Engineer: An arginine on one helix of our target, a spore coat protein from Bacillota, lies against the nanobody's CDR3 loop.

The target is MMQLTEMELMHLGEQLRAEALAIAKYATCAQQSTDPKLQQMYSRIADRHRSHYETLLRNVQNLAPQRQF

The starting nanobody is EVQLVESGGGLVQPGGSLRLSCAASGFISSDILMSWVRQAPGKGLEWVATIFPILGFRDYVDSVKGRFTISRDNAKKSLYLQMNSLRAEDTAVYYCAAIGLYYPGGGVIKMYRGQGTLVTVSS

Computed backbone of the complex, before any changes:
């Protein structure tokens, strides 16, 4: 079982936080945009951050299964 | 089938407090990013606060930091916004917003939003 240092866990948690915040902000931008191309652009950017979030979360859970997040 | 129902809005004097609630239902996954967004009269939609499902992190737009607190009751699937030291510029329709974080197919993100609850801060 691979173990992460406390510093590595904090860094990964901060990355998860950054991705989640980006999702919320870009999704809000999409909802307030009136141009359909901008709406779609913001929604796709938000989904890319969601995908990054999911990948990070899965890796954190695999590398530190004893830590609750 | 996703439903978000906001409540708790009303008329309050500057410096007052108000607590907003949001009941969420119809989500397939419990991995949900919950936020409050607002729309002031004649303005666009503004992100206000987000509570993260991981580590209990919370973030706020600068204009409300120190005055607003977002919180969540996972058992009741409810989201709250405690608003203290209210100002006239906080007058807006407040919306509970949700985004599912688990979507293995990818694509275009969808934000679900309720019908909103009106907060009016006036002397």
């Amino acid at each position: 079982m691979m173990q992460l240092t406390e510093m590595e866990l904090m860094h990964l948690g901060e990355q998860l936080r950054a991705e989640a915040l980006a999702i919320a902000k870009y999704a809000t931008c999409a909802q307030q945009s009136t141009d359909p191309k901008l709406q779609q652009m913001y929604s796709r950017i938000a989904d890319r951050h969601r995908s990054h979030y999911e990948t990070l979360l899965r890796n954190v859970q695999n590398l530190a299964p004893q830590r609750q997040f | 089938e996703v439903q978000l129902v906001e409540s708790g809005g009303g008329l309050v004097q500057p410096g007052g407090s108000l607590r907003l609630s949001c009941a969420a239902s119809g989500f397939i996954s419990s991995d949900i990013l919950m936020s409050w967004v607002r729309q002031a009269p004649g303005k666009g939609l503004e992100w206000v606060a987000t509570i993260f499902p991981i580590l209990g992190f919370r973030d706020y737009v600068d204009s409300v930091k120190g005055r607003f607190t977002i919180s969540r009751d996972n058992a009741k699937k409810s989201l709250y916004l405690q608003m203290n030291s209210l100002r006239a510029e906080d007058t807006a329709v407040y919306y509970c917003a949700a985004i599912g974080l688990y979507y293995p197919g990818g694509g275009v993100i969808k934000m679900y939003r309720g019908q909103g609850t009106l907060v009016t801060v006036s002397s």

Analyst: That is target R50, with each chain numbered sequentially rather than by an antibody scheme. All structures and binding effects here are computed, and none is measured. Replacements are always in the binder, and their contact partners are in the target. Each variant is built on and compared with the incumbent, the best design so far.

Engineer: Take F57N/L101M/M111T. F57 rests on R17, L101 meets Y53 and hydrogen-bonds to R50 through its backbone, and M111 covers A27, T28 and Q31.

Analyst: Predicted affinity decreases sharply. No reliable pose emerges, so contacts cannot identify the cause.

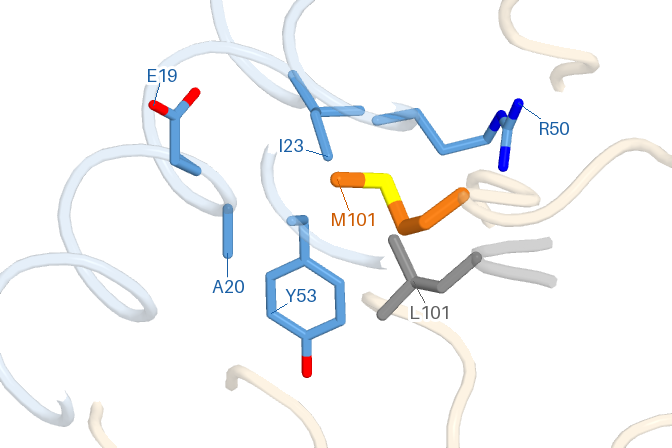
L101M overlaid on the earlier pose, with the old side chain gray, the new orange, and target residues including R50 and Y53 blue. These views use one predicted model apiece and draw its polar contacts as dashes; the description keeps to bonds found in a majority of the models.

Engineer: What about I54T/L101P? Binder I54 lies against target L57 and F69, and L101 against R50 and Y53.

Analyst: It is a poorer predicted binder. T54 only grazes Y53, and P101 has no lasting contact. Removing hydrophobic packing may contribute, as may proline's constraint on the backbone.

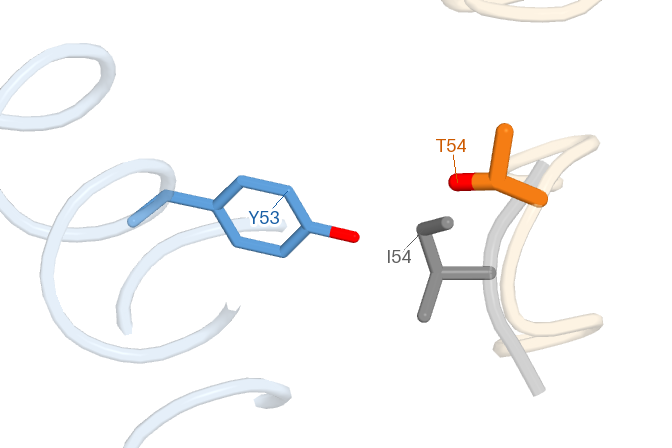
I54T near target Y53, with the old binder overlaid on the new pose.

Engineer: And F57N/D59L/I99Q? F57 touches R17, D59 forms a salt bridge with it and meets L21, and I99 contacts I23.

Analyst: This is predicted to be strongly deleterious. There is no dependable pose, so lost charge pairing and nonpolar packing are only possible explanations.

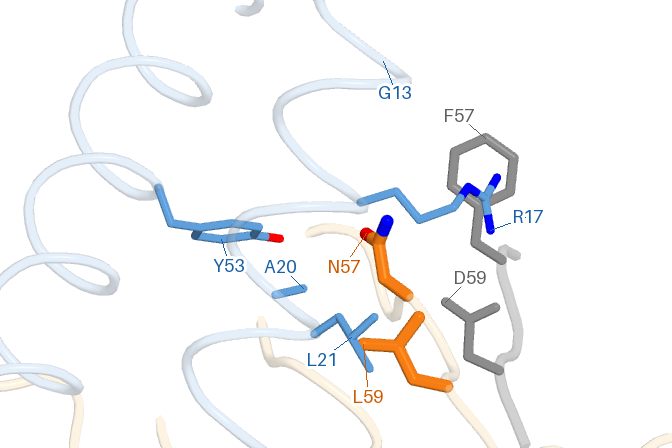
D59L/F57N near target R17 and L21.

Engineer: I54V/F57L shrinks the side chain on target L57 and F69, and the one on R17. How does it fare?

Analyst: It is expected to reduce affinity. V54 keeps both partners, while binder L57 shifts to G13 and I109 loses its packing against S43. Losing the aromatic ring beside R17 may matter.

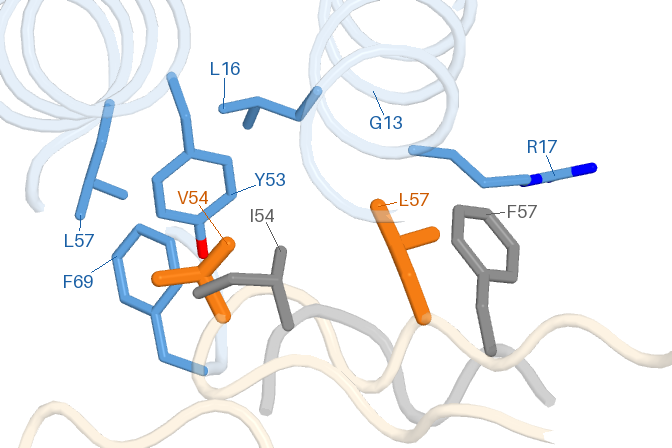
I54V/F57L with target G13, R17, L57 and F69.

Engineer: Consider F52I/L101Q. F52 sits on R17 and A20, and L101 on R50 and Y53.

Analyst: It is predicted to impair binding. I52 keeps its partners and adds Y53, but Q101 trades its own for a hydrogen bond to D47, perhaps a poor exchange for leucine's fit.

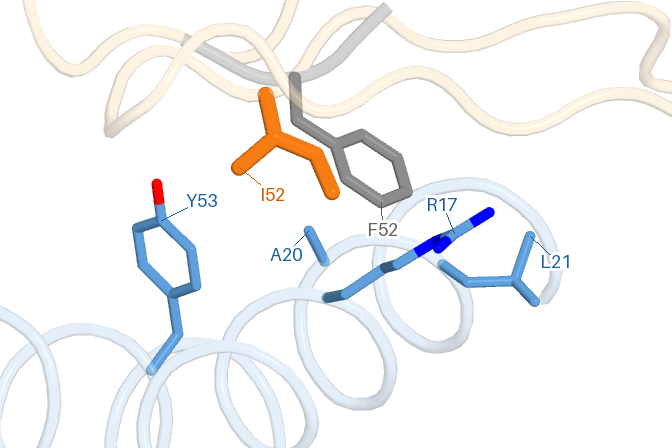
F52I with target R17, A20 and Y53.

Engineer: What of D59T/G100S? D59 pairs with R17 and meets L21, while G100 grazes R50.

Analyst: Predicted affinity decreases. T59 only brushes L21, S100 has no stable partner, and binder F52 leaves R17. Losing the salt bridge plausibly contributes.

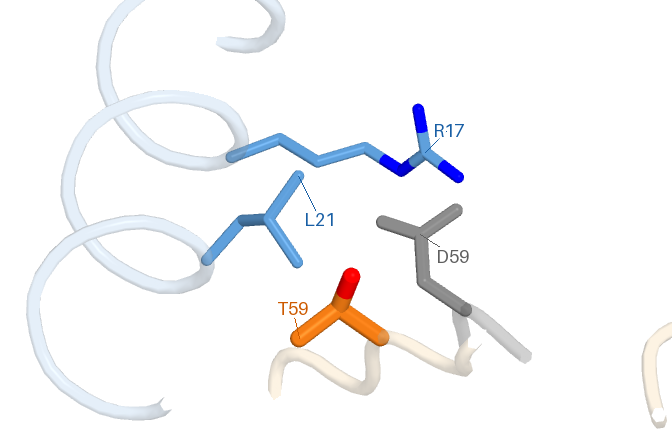
D59T with target R17 and L21.

Engineer: And D59K/V108Y, changing that same partner of R17 and the valine against S43?

Analyst: It is a far poorer predicted binder, with no trustworthy pose. Lysine might repel R17 or tyrosine might crowd the helix, but neither is established.

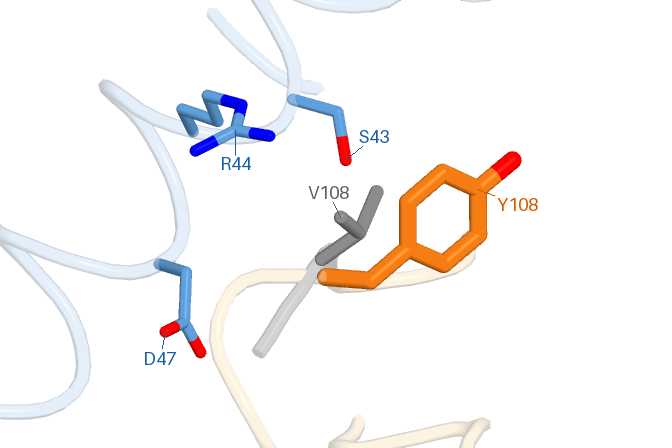
V108Y near target S43, R44 and D47.

Engineer: How about F52T/I54V/V108L? F52 meets R17 and A20, I54 meets L57 and F69, and V108 meets S43.

Analyst: It is predicted to improve binding and becomes the incumbent. L108 spans Q40, S43 and R44, while T52 and V54 touch the target only lightly. Binder L55 gains target L57, and F57 gains L16, although binder D31 approaches the like-charged E54. Leucine's longer reach may help, but its effect is not isolated.

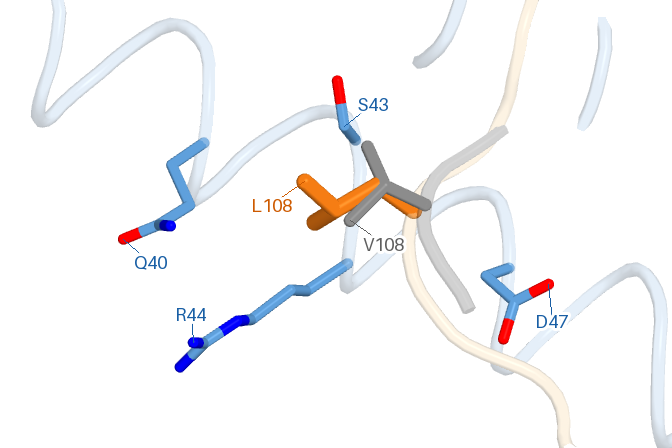
V108L with target Q40, S43 and R44.

Engineer: From there, what does I32F/Y102K do? I32 has no stable contact, and Y102 skims E54.

Analyst: Predicted affinity increases, and both replacements carry forward. F32 still lacks a steady partner, and K102 only skims E54. Binder D31 is no longer close to E54, though Y103 loosens from R50 and G107 loses its bond to D47. Better charge balance near E54 is plausible, but direct contacts explain little.

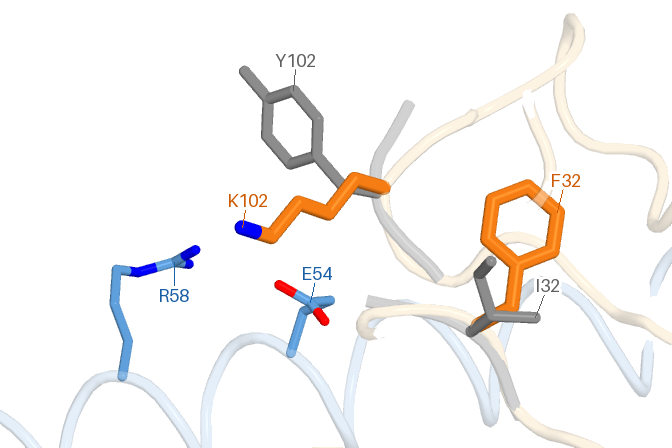
Y102K/I32F with target E54 and R58.

Engineer: Take L55G/F57M/P104S. L55 covers target L57 and F69, F57 now spans G13, L16 and R17, and P104 has no regular partner.

Analyst: It is predicted to be neutral, so the incumbent stays. G55 loses contact, while M57 meets R17 and F69, and S104 hydrogen-bonds to D47. Gains and losses may cancel.

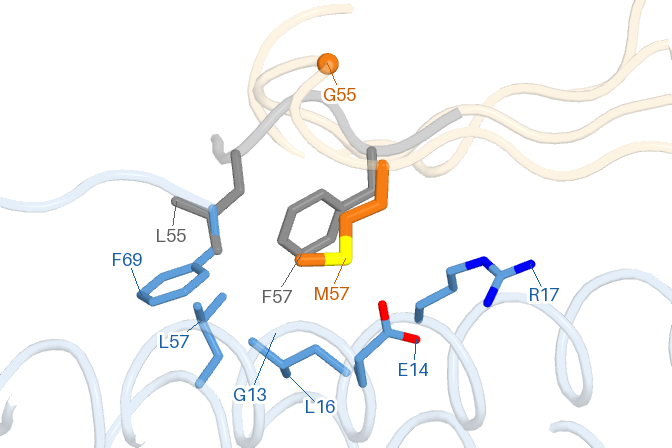
F57M/L55G with target R17, L57 and F69.

Engineer: What about L55D/D59E/Y103L? L55 rests on L57 and F69, D59 now just brushes L21, and Y103 grazes R50.

Analyst: Predicted affinity is essentially unchanged, and nothing carries forward. D55 forms a salt bridge with R17, E59 settles against L21, and L103 still grazes R50. The new charge pair may offset lost hydrophobic packing.

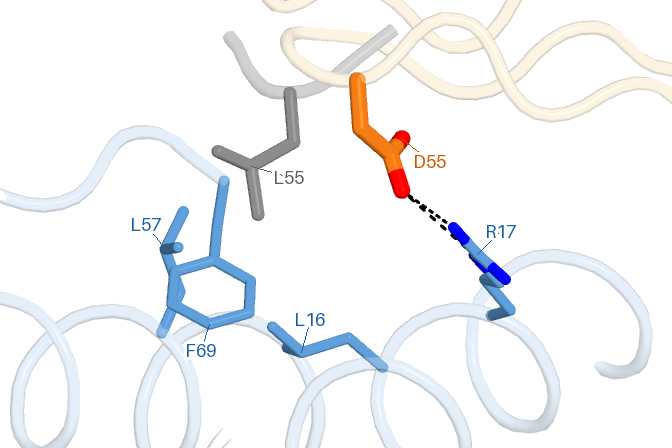
L55D with target R17, L57 and F69.

Engineer: And F57Y/L101D/Y103D? F57 covers G13, L16 and R17, L101 holds R50 and Y53, and Y103 skims R50.

Analyst: It is expected to reduce affinity greatly. Y57 keeps its partners and adds F69, but D101 hardly reaches R50, D103 disengages, and binder I109 loses its backbone pairing with S43. Despite its positive charge, R50 seems better served by nonpolar packing here than by nearby acids.

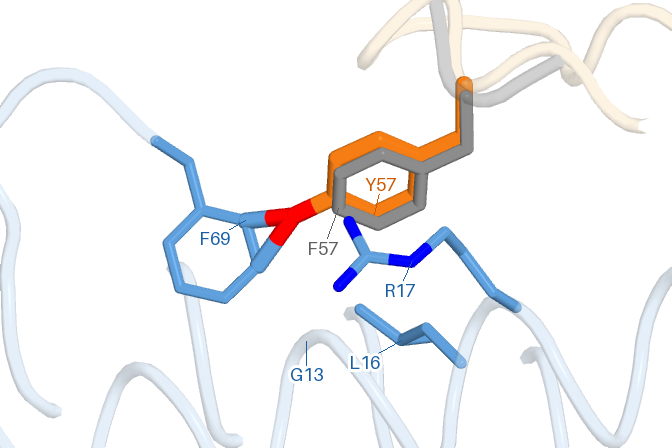
F57Y with target G13, L16, R17 and F69.

Engineer: How does R58T/Y103P fare? Binder R58 lightly touches R17, as Y103 does R50.

Analyst: It is predicted to be deleterious. T58 stays marginal and P103 presses against R50, but binder I109 loses A27 and its hydrogen bonds to S43. Proline may reshape CDR3 at that residue's expense.

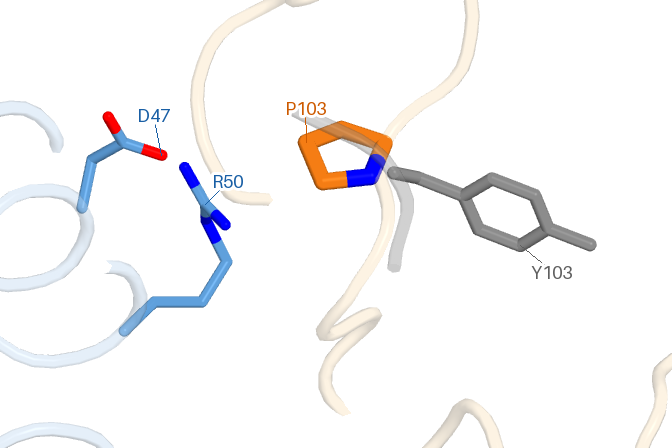
Y103P with target D47 and R50.

Engineer: Consider S29F/F57M/I109L. S29 has no steady partner, and F57 covers G13, L16 and R17. I109 lies among A27, S43, A46, D47 and R50, bonding to S43 through its backbone.

Analyst: This is predicted to be neutral, leaving the incumbent in place. F29 remains unengaged, and M57 keeps L16 and R17. L109 retains A46, D47, R50 and the backbone pairing with S43. Similar hydrophobic side chains apparently preserve enough of the fit.

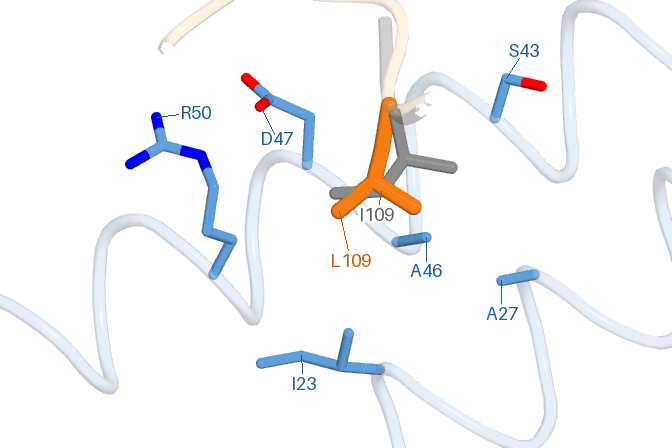
I109L with target S43, A46, D47 and R50.

Engineer: What of R58T/G100D, where the old residues just brush R17 and R50, respectively?

Analyst: Predicted affinity holds about level, and the incumbent stays. Both contacts remain faint, which may explain the tolerance. This also points toward proline as the liability in R58T/Y103P.

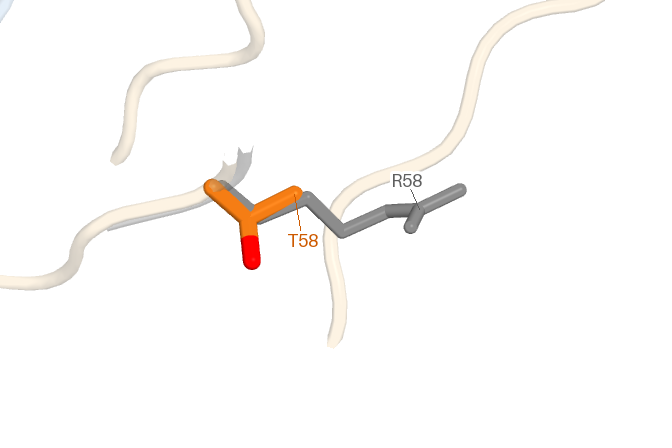
R58T, with no target residue close enough to draw.

Engineer: And G100D/Y103P/L108K? G100 and Y103 skim R50, while L108 rests on S43 and R44.

Analyst: It is predicted to impair binding. D100 stays peripheral and P103 lies against R50, but K108 keeps only S43, and binder I109 loses A27. Lysine may be unwelcome beside the positive R44, and proline may again distort the loop.

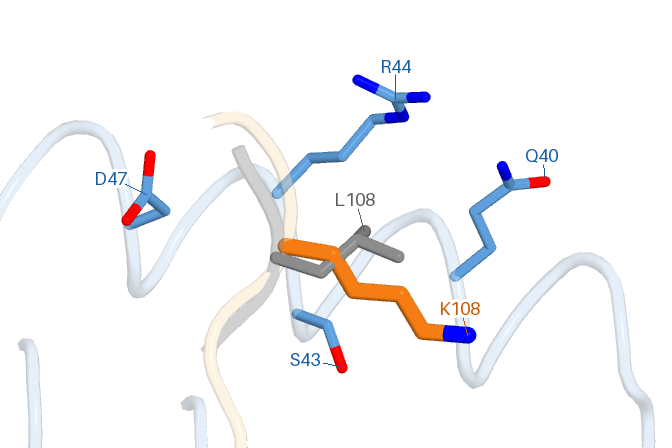
L108K with target S43 and R44.

Engineer: Which design comes out best overall?

Analyst: The one carrying I32F/F52T/I54V/Y102K/V108L, a far better predicted binder than the start.

Its sequence is EVQLVESGGGLVQPGGSLRLSCAASGFISSDFLMSWVRQAPGKGLEWVATITPVLGFRDYVDSVKGRFTISRDNAKKSLYLQMNSLRAEDTAVYYCAAIGLKYPGGGLIKMYRGQGTLVTVSS

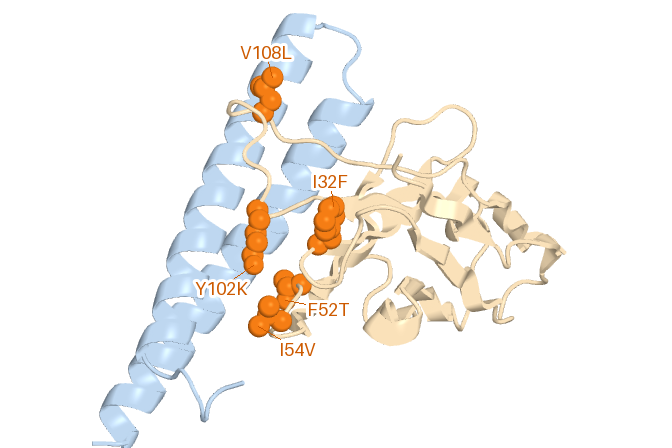
The final complex, with the target pale blue, the binder pale orange, and side chains that differ from the start as orange spheres.

Engineer: So what does this target want from a binder?

Analyst: The predictions favor hydrophobic packing along its helices, supported by backbone hydrogen bonds. In CDR3, that means L101 against R50 and Y53, leucine at 108 against S43 and R44, isoleucine or leucine at 109 bonded to S43, and M111 against A27 and Q31. Binder L33 and I99 cover I23, while framework L45 and W47 meet the surface around T28.

In CDR2, they favor phenylalanine at 57 beside L16 and R17, with methionine tolerated, and accommodate the smaller T52 and V54. Lysine at 102 may suit target E54. They discourage polar residues or proline at 101, asparagine at 57, proline at 103, and lysine or tyrosine at 108. Because every variant combines replacements, each of these preferences remains an inference.